The starting design is a nanobody that sits with all three of its CDR loops against a secreted protein from Venturia. CDR1 lies along a target strand, CDR2 reaches from the strands to a neighbouring helix, and CDR3 meets strand and loop residues. Every structure and outcome described here comes from computational prediction, and none has been measured.

The target sequence is: MKATVTIPLLLGSLAASTHAIGIRFCTDANFHGTCGTYNLPRNTCWNVPRPANDKISSLDTLGANCIFYKDAYCKGPSFKANGKKPTIPANMNDKISSVKCT

The starting nanobody sequence is: QVQLVESGGGLVQAGGSLRLSCAASGRTDSINVMGWFRQAPGKEREFVAAIDFFLGTTYYADSVKGRFTISRDNAKNTVYLQMNSLKPEDTAVYYCAALRFGGLGVPEPSYYDYWGQGTQVTVSS

Folding the sequences together gives this model.
């Protein structure tokens, strides 16, 4: 969990933003099972690597605003999240194949 | 940035074993995949093995399945390549690589963001 504090912008933010967004995923609902973090670029559709794309059952966006999609390339049924999702919405049929976060 | 440092290369007789290590340092909390590639003289760099940091799933080139094992020390951002039953055709410079953003193309070198300097493995007949 990145705590609160925004790092003072005046010290290091003169360059373009080159951000990876860390999203925590777990293979069972309610953050059980195998958990880890994938890193993805901001504002870019990111395809979930195989075999992970049908293994995600809970997630925490760790403060990012994200749209999760059933199909690759940010296609198909989707849901938005900011924060913890202890279960995946039923319209996803337990599959998240791509993500776009801001 | 991420720095990758390989170790464990050397000269070994055919049928022998070696264990390569790759230690990652710097901004390692953004790495999704680490893996190994190799390049023999006059050949293109080829995929050997990779491990995914979320599920721990391992991937192997067909030429090394059953003989090589990739593993990870979660606490140390270090991956290992245990190479058993070595053959002269395994002779190559072995490179560690790290991928920040995973994808379907884990075997493709152009997907990897960071590379080590390489370590020579020589298997004598």
């Amino acid at each position: 969990m990145k705590a609160t504090v925004t790092i003072p912008l005046l010290l290091g933010s003169l360059a373009a933003s080159t951000h990876a967004i860390g999203i925590r995923f777990c293979t069972d609902a309610n953050f059980h099972g195998t958990c880890g973090t994938y890193n993805l670029p901001r504002n870019t559709c990111w395809n979930v690597p195989r075999p992970a794309n049908d293994k995600i059952s809970s997630l925490d966006t760790l403060g990012a605003n994200c749209i999760f999609y059933k199909d690759a390339y940010c296609k198909g049924p989707s849901f938005k999240a900011n924060g913890k999702k202890p279960t995946i919405p039923a319209n996803m049929n337990d599959k998240i194949s791509s993500v776009k976060c801001t | 940035q991420v720095q990758l440092v390989e170790s464990g290369g050397g000269l070994v007789q055919a049928g022998g074993s070696l264990r390569l290590s790759c230690a990652a340092s710097g901004r390692t909390d953004s790495i999704n995949v680490m893996g190994w590639f190799r390049q023999a003289p006059g050949k293109e760099r080829e995929f050997v093995a990779a491990i995914d940091f979320f599920l721990g799933t391992t991937y192997y080139a067909d030429s090394v399945k059953g003989r090589f094992t990739i593993s990870r020390d979660n606490a140390k951002n270090t991956v290992y390549l245990q190479m058993n039953s070595l053959k002269p055709e395994d002779t190559a410079v072995y490179y560690c690589a790290a991928l920040r953003f995973g994808g379907l193309g884990v075997p493709e070198p152009s997907y990897y963001d960071y590379w080590g300097q390489g370590t020579q493995v020589t298997v004598s007949s």

Numbering runs sequentially along each chain and follows no antibody scheme. Target residues are always marked as such, and all others belong to the binder. Each design is made from the running best, initially the starting nanobody, and compared with it.

What happens with p.Asn32Tyr/p.Phe101Gln? The design underperforms in silico. In CDR1, Asn32 rests against target Tyr38 and Asn39 and hydrogen-bonds to the latter, including its backbone. In CDR3, Phe101 lies against target Ala20, Asn39, Leu40 and Pro41. The variant cannot be placed reliably, so its contacts are unknown. Tyrosine may be too bulky to stand in for the small amide, and glutamine may cover the largely nonpolar patch poorly.

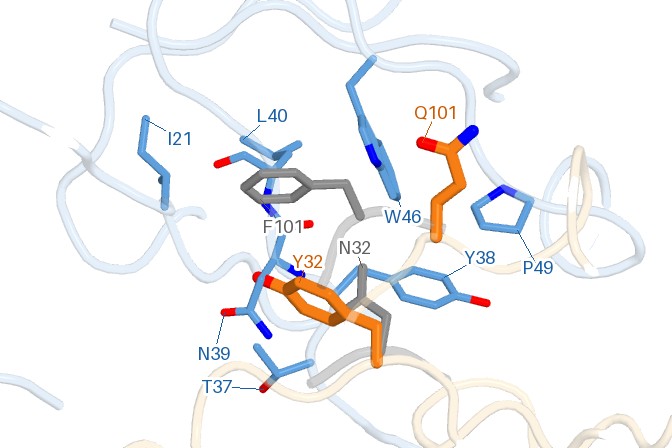
The swaps p.Asn32Tyr/p.Phe101Gln are laid onto the earlier pose, with old side chains in gray, new ones in orange, and target residues including Tyr38, Asn39 and Leu40 in blue. Here and below, any dashes link polar atoms that lie close in one sampled model; some don't hold up in repeat predictions, and the text doesn't count them.

How does p.Asp29Phe/p.Val33Asp/p.Phe101Tyr fare? It is inferior by the score. In CDR1, Asp29 only grazes target Asn39 and Val33 makes no lasting contact, so Phe101 is the main interface residue affected. Tyrosine keeps its ring but adds a hydroxyl that needs a partner if buried, while a charge at position 33 could disturb the nanobody itself. With no dependable pose, either remains possible.

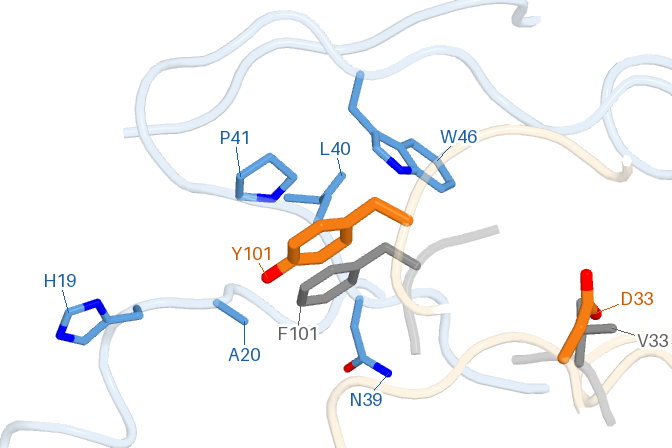
The swaps p.Val33Asp/p.Phe101Tyr appear with target Ala20, Asn39, Leu40 and Pro41.

What comes of p.Leu99Arg/p.Val106Ala/p.Ser110Glu, all in CDR3? This design underperforms in silico. None of the original residues touches the target steadily, and the variant's placement is uncertain, so contacts do not explain the result. New charges and smaller nonpolar surfaces might alter the shape of the loop.

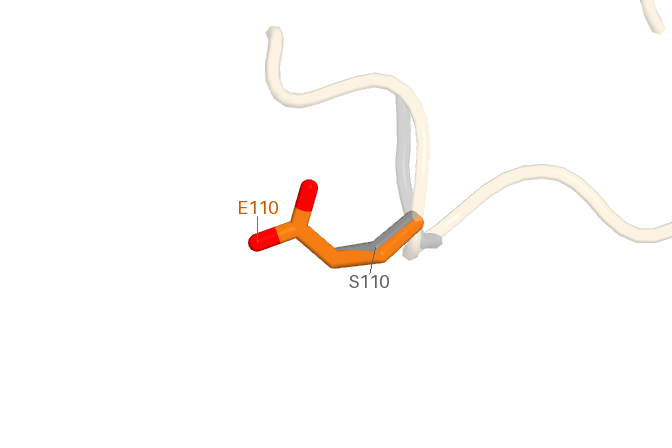
The swap p.Ser110Glu is laid onto the earlier pose, with no target residue near enough to draw.

Where does p.Ser30Tyr/p.Ile31Pro leave the nanobody? It outperforms the start in silico and becomes the running best. Tyr30 keeps the hydrogen bond that Ser30 makes to target Asn39, a bond that uses the binder's backbone and so can survive a change of side chain. Pro31, like Ile31, only brushes that target residue. The pose shifts, and Asn32 loses a hydrogen bond to target Asn39 while keeping the one to its backbone. Proline may stiffen CDR1 usefully, but neither swap is tested alone.

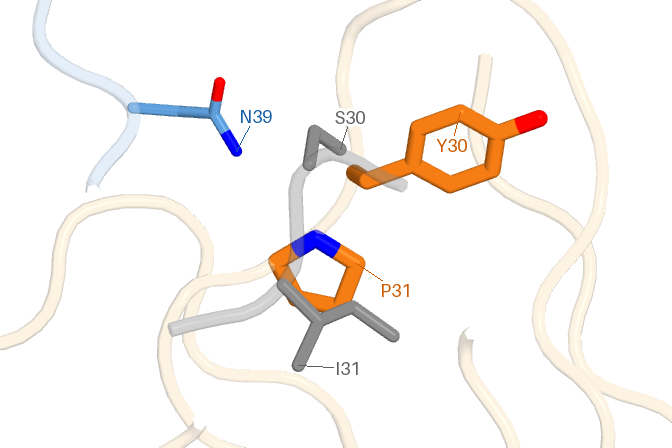
The swaps p.Ser30Tyr/p.Ile31Pro are shown beside target Asn39.

With Tyr30 and Pro31 carried forward, what does p.Asn32Gln/p.Tyr59Pro do? The result is inferior by the score. In the running best, Asn32 lies against target Tyr38 and bonds to the backbone of target Asn39, while Tyr59 in CDR2 just reaches target Arg50. No trustworthy pose emerges afterward. Glutamine's extra carbon could misplace the amide, and proline could distort the backbone around position 59.

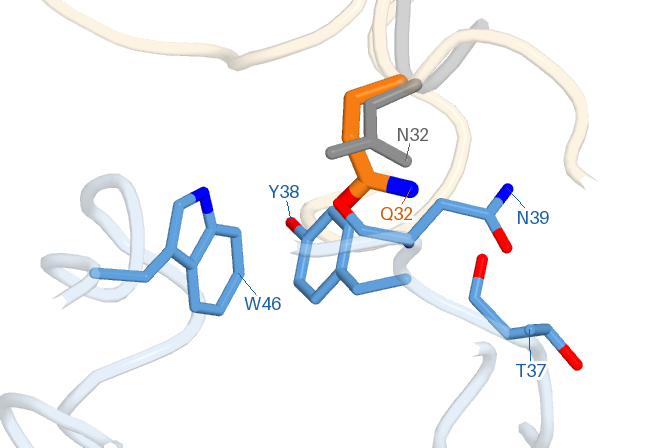
The swap p.Asn32Gln is overlaid on the earlier pose near target Thr37, Tyr38, Asn39 and Trp46.

How about p.Leu55Val/p.Arg100Phe? It underperforms the running best in silico. Leu55 in CDR2 nestles against Pro51, Ala52 and Lys55 of the target helix, and Arg100 in CDR3 touches target Thr18 and hydrogen-bonds to its backbone. The new arrangement is unresolved, but valine has less reach than leucine, and phenylalanine's side chain cannot donate a hydrogen bond.

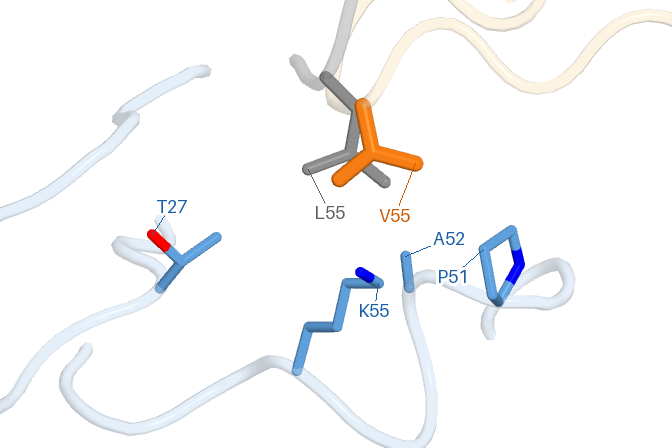
The swap p.Leu55Val appears with target Thr27, Pro51, Ala52 and Lys55.

What if two polar residues turn hydrophobic, in p.Asn32Leu/p.Asp52Leu? The design is far inferior by the score. Asn32 bonds to the backbone of target Asn39, and Asp52 in CDR2 both touches and hydrogen-bonds to target Tyr38. Leucine is roughly similar in shape to both but has no polar side-chain atoms. The variant finds no convincing pose, plausibly because it would cover polar target groups without offering them partners.

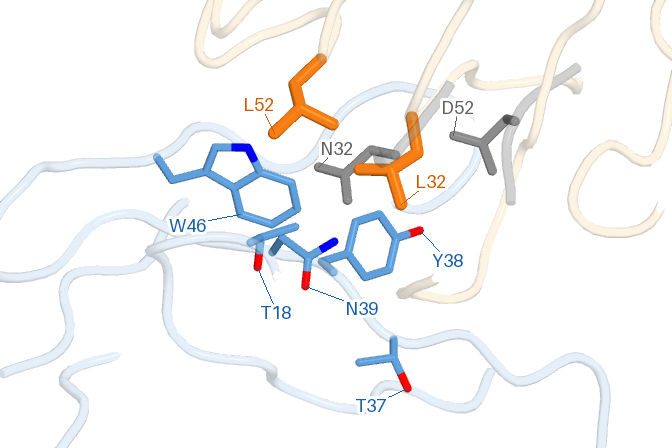
The swaps p.Asn32Leu/p.Asp52Leu are shown with target Thr37, Tyr38 and Asn39.

How does p.Asn32Thr/p.Leu55Tyr compare? It underperforms by a wide margin in silico. The swaps affect the bond from Asn32 to target Asn39 and the fit of Leu55 against the target helix, and the resulting contacts cannot be read with confidence. Threonine is polar but may not reach the target backbone, while tyrosine may crowd the space that leucine fills.

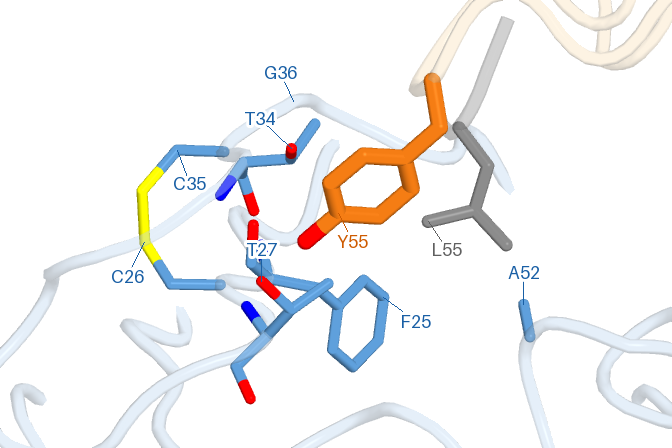
The swap p.Leu55Tyr is laid onto the earlier pose near target Phe25, Thr27, Thr34 and Ala52.

What follows from p.Tyr30Gln/p.Phe101Thr? This design is inferior by the score. Tyr30 holds target Asn39 through its backbone, which glutamine could also do. Phe101 covers target Ala20, Asn39, Leu40 and Pro41, and its backbone bonds to target Trp46. Small threonine is unlikely to span that patch, making it the likelier cause, though there is no reliable pose to check.

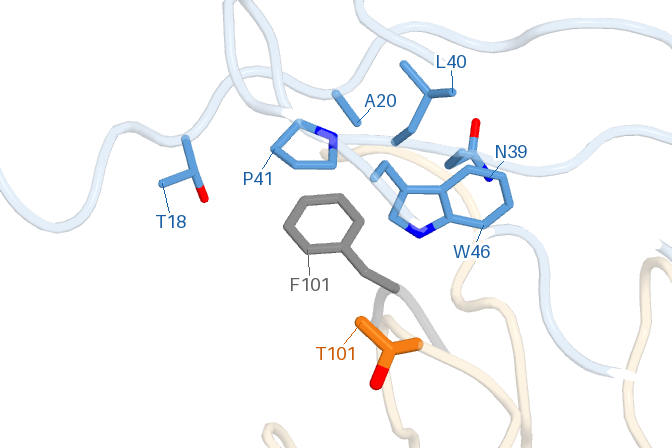
The swap p.Phe101Thr is overlaid on the earlier pose among target Ala20, Leu40, Pro41 and Trp46.

And what of p.Asp29Glu/p.Phe101Lys? It underperforms in silico. Asp29 only skims target Ala20, and glutamate preserves its charge. Lysine, however, would bring a flexible, charged chain to the surface around target Leu40 and Pro41 where Phe101 sits. The variant's position is uncertain, but stripping water from that charge would probably be costly.

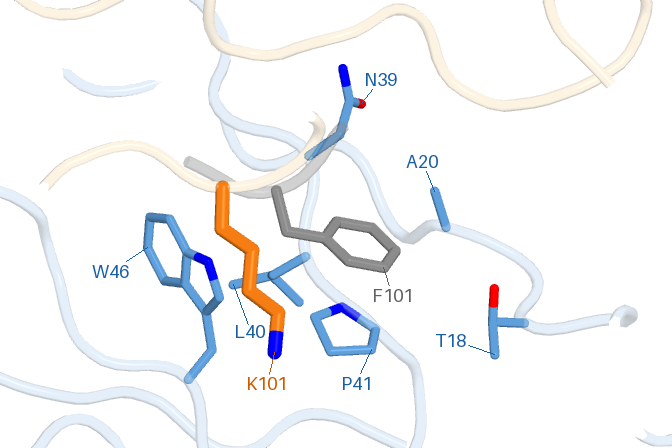
The swap p.Phe101Lys is laid onto the earlier pose beside target Ala20, Asn39, Leu40 and Pro41.

What is the effect of p.Asp29Glu/p.Tyr30Asp/p.Phe54Leu? By the score, the design is greatly inferior. Phe54 in CDR2 sits among target Phe25, Thr27, Cys35, Gly36, Tyr38, Ala52 and Ile56, bridging strands and helix. Leucine remains hydrophobic but lacks the broad, flat ring that seems to suit this site. No dependable pose results, and the added negative charge in CDR1 may also contribute.

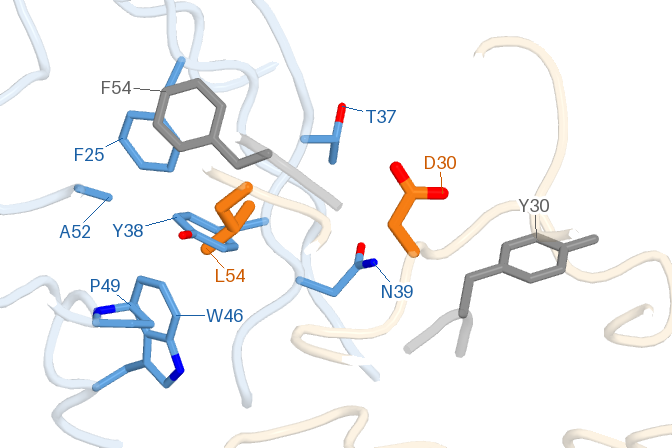
The swaps p.Tyr30Asp/p.Phe54Leu are overlaid on the earlier pose with target Phe25, Tyr38, Asn39 and Ala52.

How does p.Tyr30Gln/p.Tyr112Pro turn out? It is superior by the score and takes over as the running best. Gln30 keeps the backbone hydrogen bond to target Asn39, and position 112 in CDR3 has no lasting target contact before or after. The pose shifts, but these contacts do not explain the gain. Since Gln30 is tolerated here, its earlier pairing with Thr101 probably suffers from the threonine.

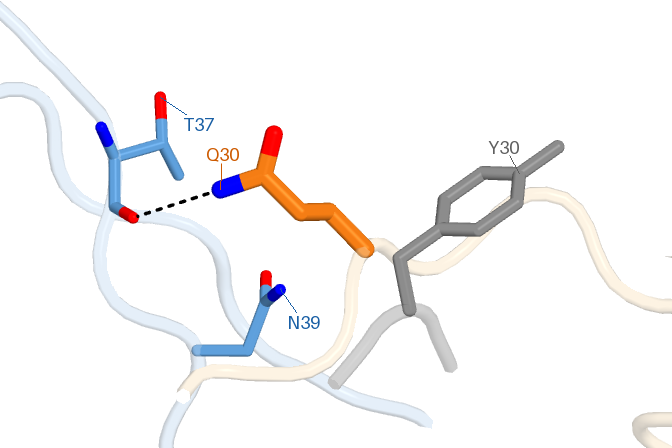
The swap p.Tyr30Gln is shown with target Thr37 and Asn39.

Building on Gln30, Pro31 and Pro112, what does p.Leu55Phe/p.Tyr59Trp bring? The design underperforms in silico. Leu55 now touches target Thr34, Pro51 and Ala52, and Phe55 keeps these while adding target Thr27 and Lys55. Trp59 grazes target Arg50, where Tyr59 has no steady contact. Yet the pose moves and Phe54 loses its packing against target Ala52, suggesting that a larger residue can gain contacts at its neighbour's expense.

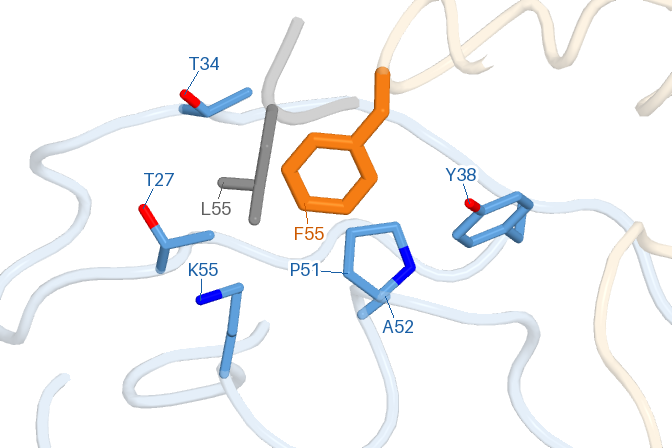
The swap p.Leu55Phe appears among target Thr27, Thr34, Pro51, Ala52 and Lys55.

Where does p.Asp52Asn/p.Leu104Phe land? It is far inferior by the score. Asp52 hydrogen-bonds to target Tyr38, whereas Leu104 in CDR3 only brushes target Pro49 and Arg50. Asparagine preserves aspartate's size but loses its charge, and is generally a weaker acceptor for a tyrosine hydroxyl. That fits the earlier result with Leu52, although the variant cannot be placed reliably and Phe104 may share the blame.

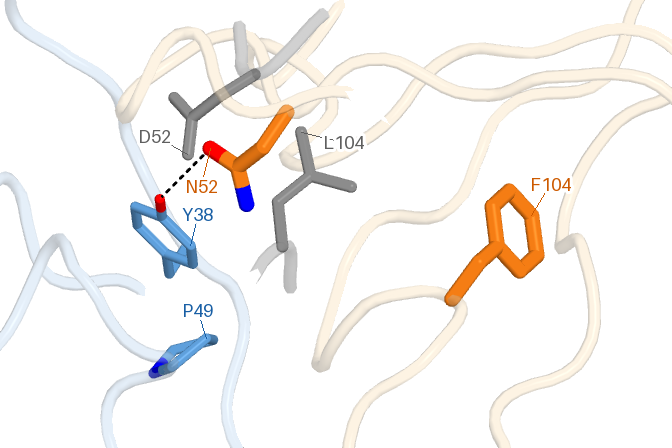
The swaps p.Asp52Asn/p.Leu104Phe are shown with target Tyr38 and Pro49.

What happens with p.Arg27Gly/p.Gly105Gln/p.Val106Trp? In silico, it underperforms. Position 27 in CDR1 makes no steady contact either way. Trp106 leans on target Arg50, where Val106 only skims target Pro49. However, the backbone hydrogen bond from Gly105 to target Arg50 gives way to a faint touch from Gln105. Glycine may permit a backbone shape whose loss the added packing cannot offset.

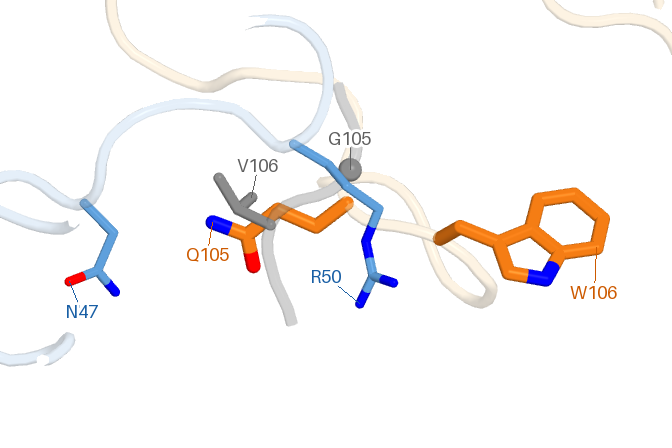
The swaps p.Gly105Gln/p.Val106Trp appear near target Asn47 and Arg50, with the old binder laid onto the new pose.

How does p.Asp29Phe/p.Gln30Asn/p.Leu104Trp fare? It outperforms the running best in silico and replaces it. Where Leu104 hardly meets target Pro49 and Arg50, Trp104 settles against target Val5 and Ile7, nonpolar loop residues well suited to its large ring. Asn30 keeps the backbone bond to target Asn39, and Phe29 gives up the faint contacts of Asp29. Elsewhere, Asn32 regains its lost bond to target Asn39, and both Tyr59 and the backbone of Gly105 bond to the backbone of target Arg50. Trp104 is a plausible contributor, but no design isolates it.

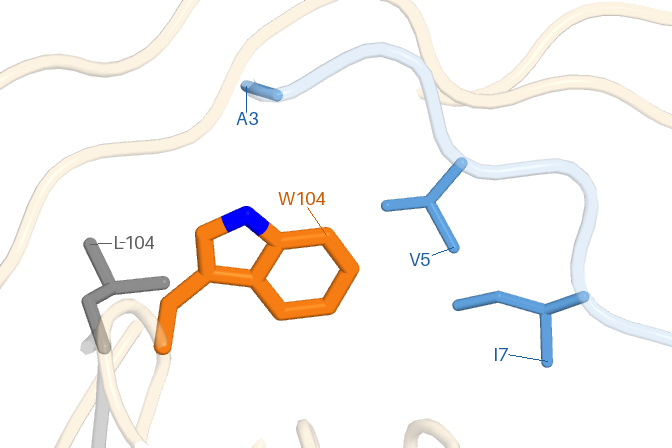
The swap p.Leu104Trp appears near target Ala3, Val5 and Ile7, with the old binder laid onto the new pose.

With those three swaps carried forward, what does p.Trp104Asp/p.Tyr111Ala do? It underperforms heavily in silico. Asp104 only grazes target Arg50 in place of tryptophan's packing on target Val5 and Ile7, and Ala111 loses the contact of Tyr111 with target Ile7 and Leu9. As the pose shifts, Phe54 picks up target Cys26 and Thr27, and Phe101 trades target Ala20 for target Pro49. Leu55 leaves target Thr34, and Tyr59 loses its bond to target Arg50. Together, the two CDR3 rings appear to hold a hydrophobic stretch that aspartate and alanine cannot cover.

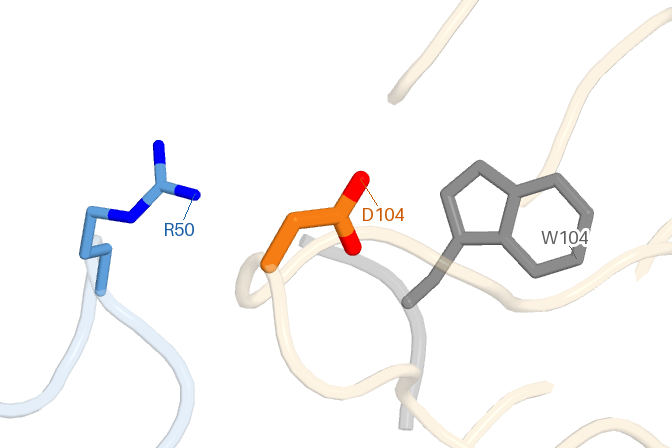
The swap p.Trp104Asp appears near target Arg50, with the old binder laid onto the new pose.

The best design overall carries p.Asp29Phe/p.Ser30Asn/p.Ile31Pro/p.Leu104Trp/p.Tyr112Pro relative to the start. It is far superior to the start by the score, and its interface is predicted with moderate confidence.

Its sequence is: QVQLVESGGGLVQAGGSLRLSCAASGRTFNPNVMGWFRQAPGKEREFVAAIDFFLGTTYYADSVKGRFTISRDNAKNTVYLQMNSLKPEDTAVYYCAALRFGGWGVPEPSYPDYWGQGTQVTVSS

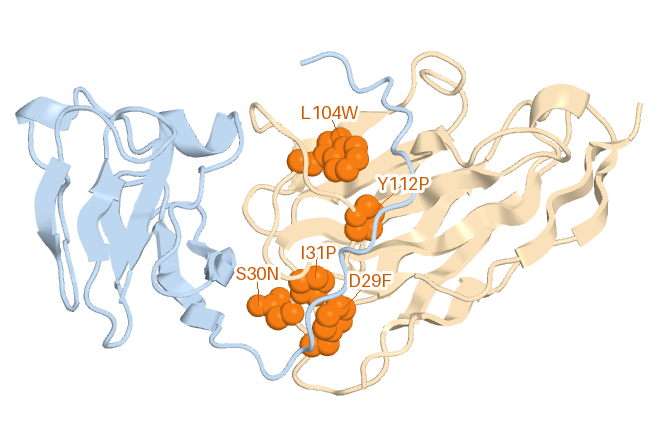
The whole final complex shows the target in pale blue and the binder in pale orange, with side chains that differ from the start as orange spheres.

Against this target, the predictions favor small, well-placed polar groups around target Tyr38 and Asn39: an asparagine at binder position 32, an aspartate at 52, and a backbone hydrogen bond from position 30, where several side chains serve. Beside these they favor phenylalanine at 54 between the target's strands and helix, a medium-sized leucine at 55, and phenylalanine at 101 over target Ala20 and Leu40. Tyr59 and Gly105 meet the backbone of target Arg50, while the rings of Trp104, Tyr111 and framework Phe37 cover the stretch formed by target Val5, Ile7 and Leu9.

Because the swaps come in groups, the lessons for single positions remain inferences. The predictions disfavor designs that replace Asn32 or Asp52, even with close relatives, or that shrink Phe54, resize Leu55, make Phe101 more polar, put glutamine in place of Gly105, or remove the rings at 104 and 111 together.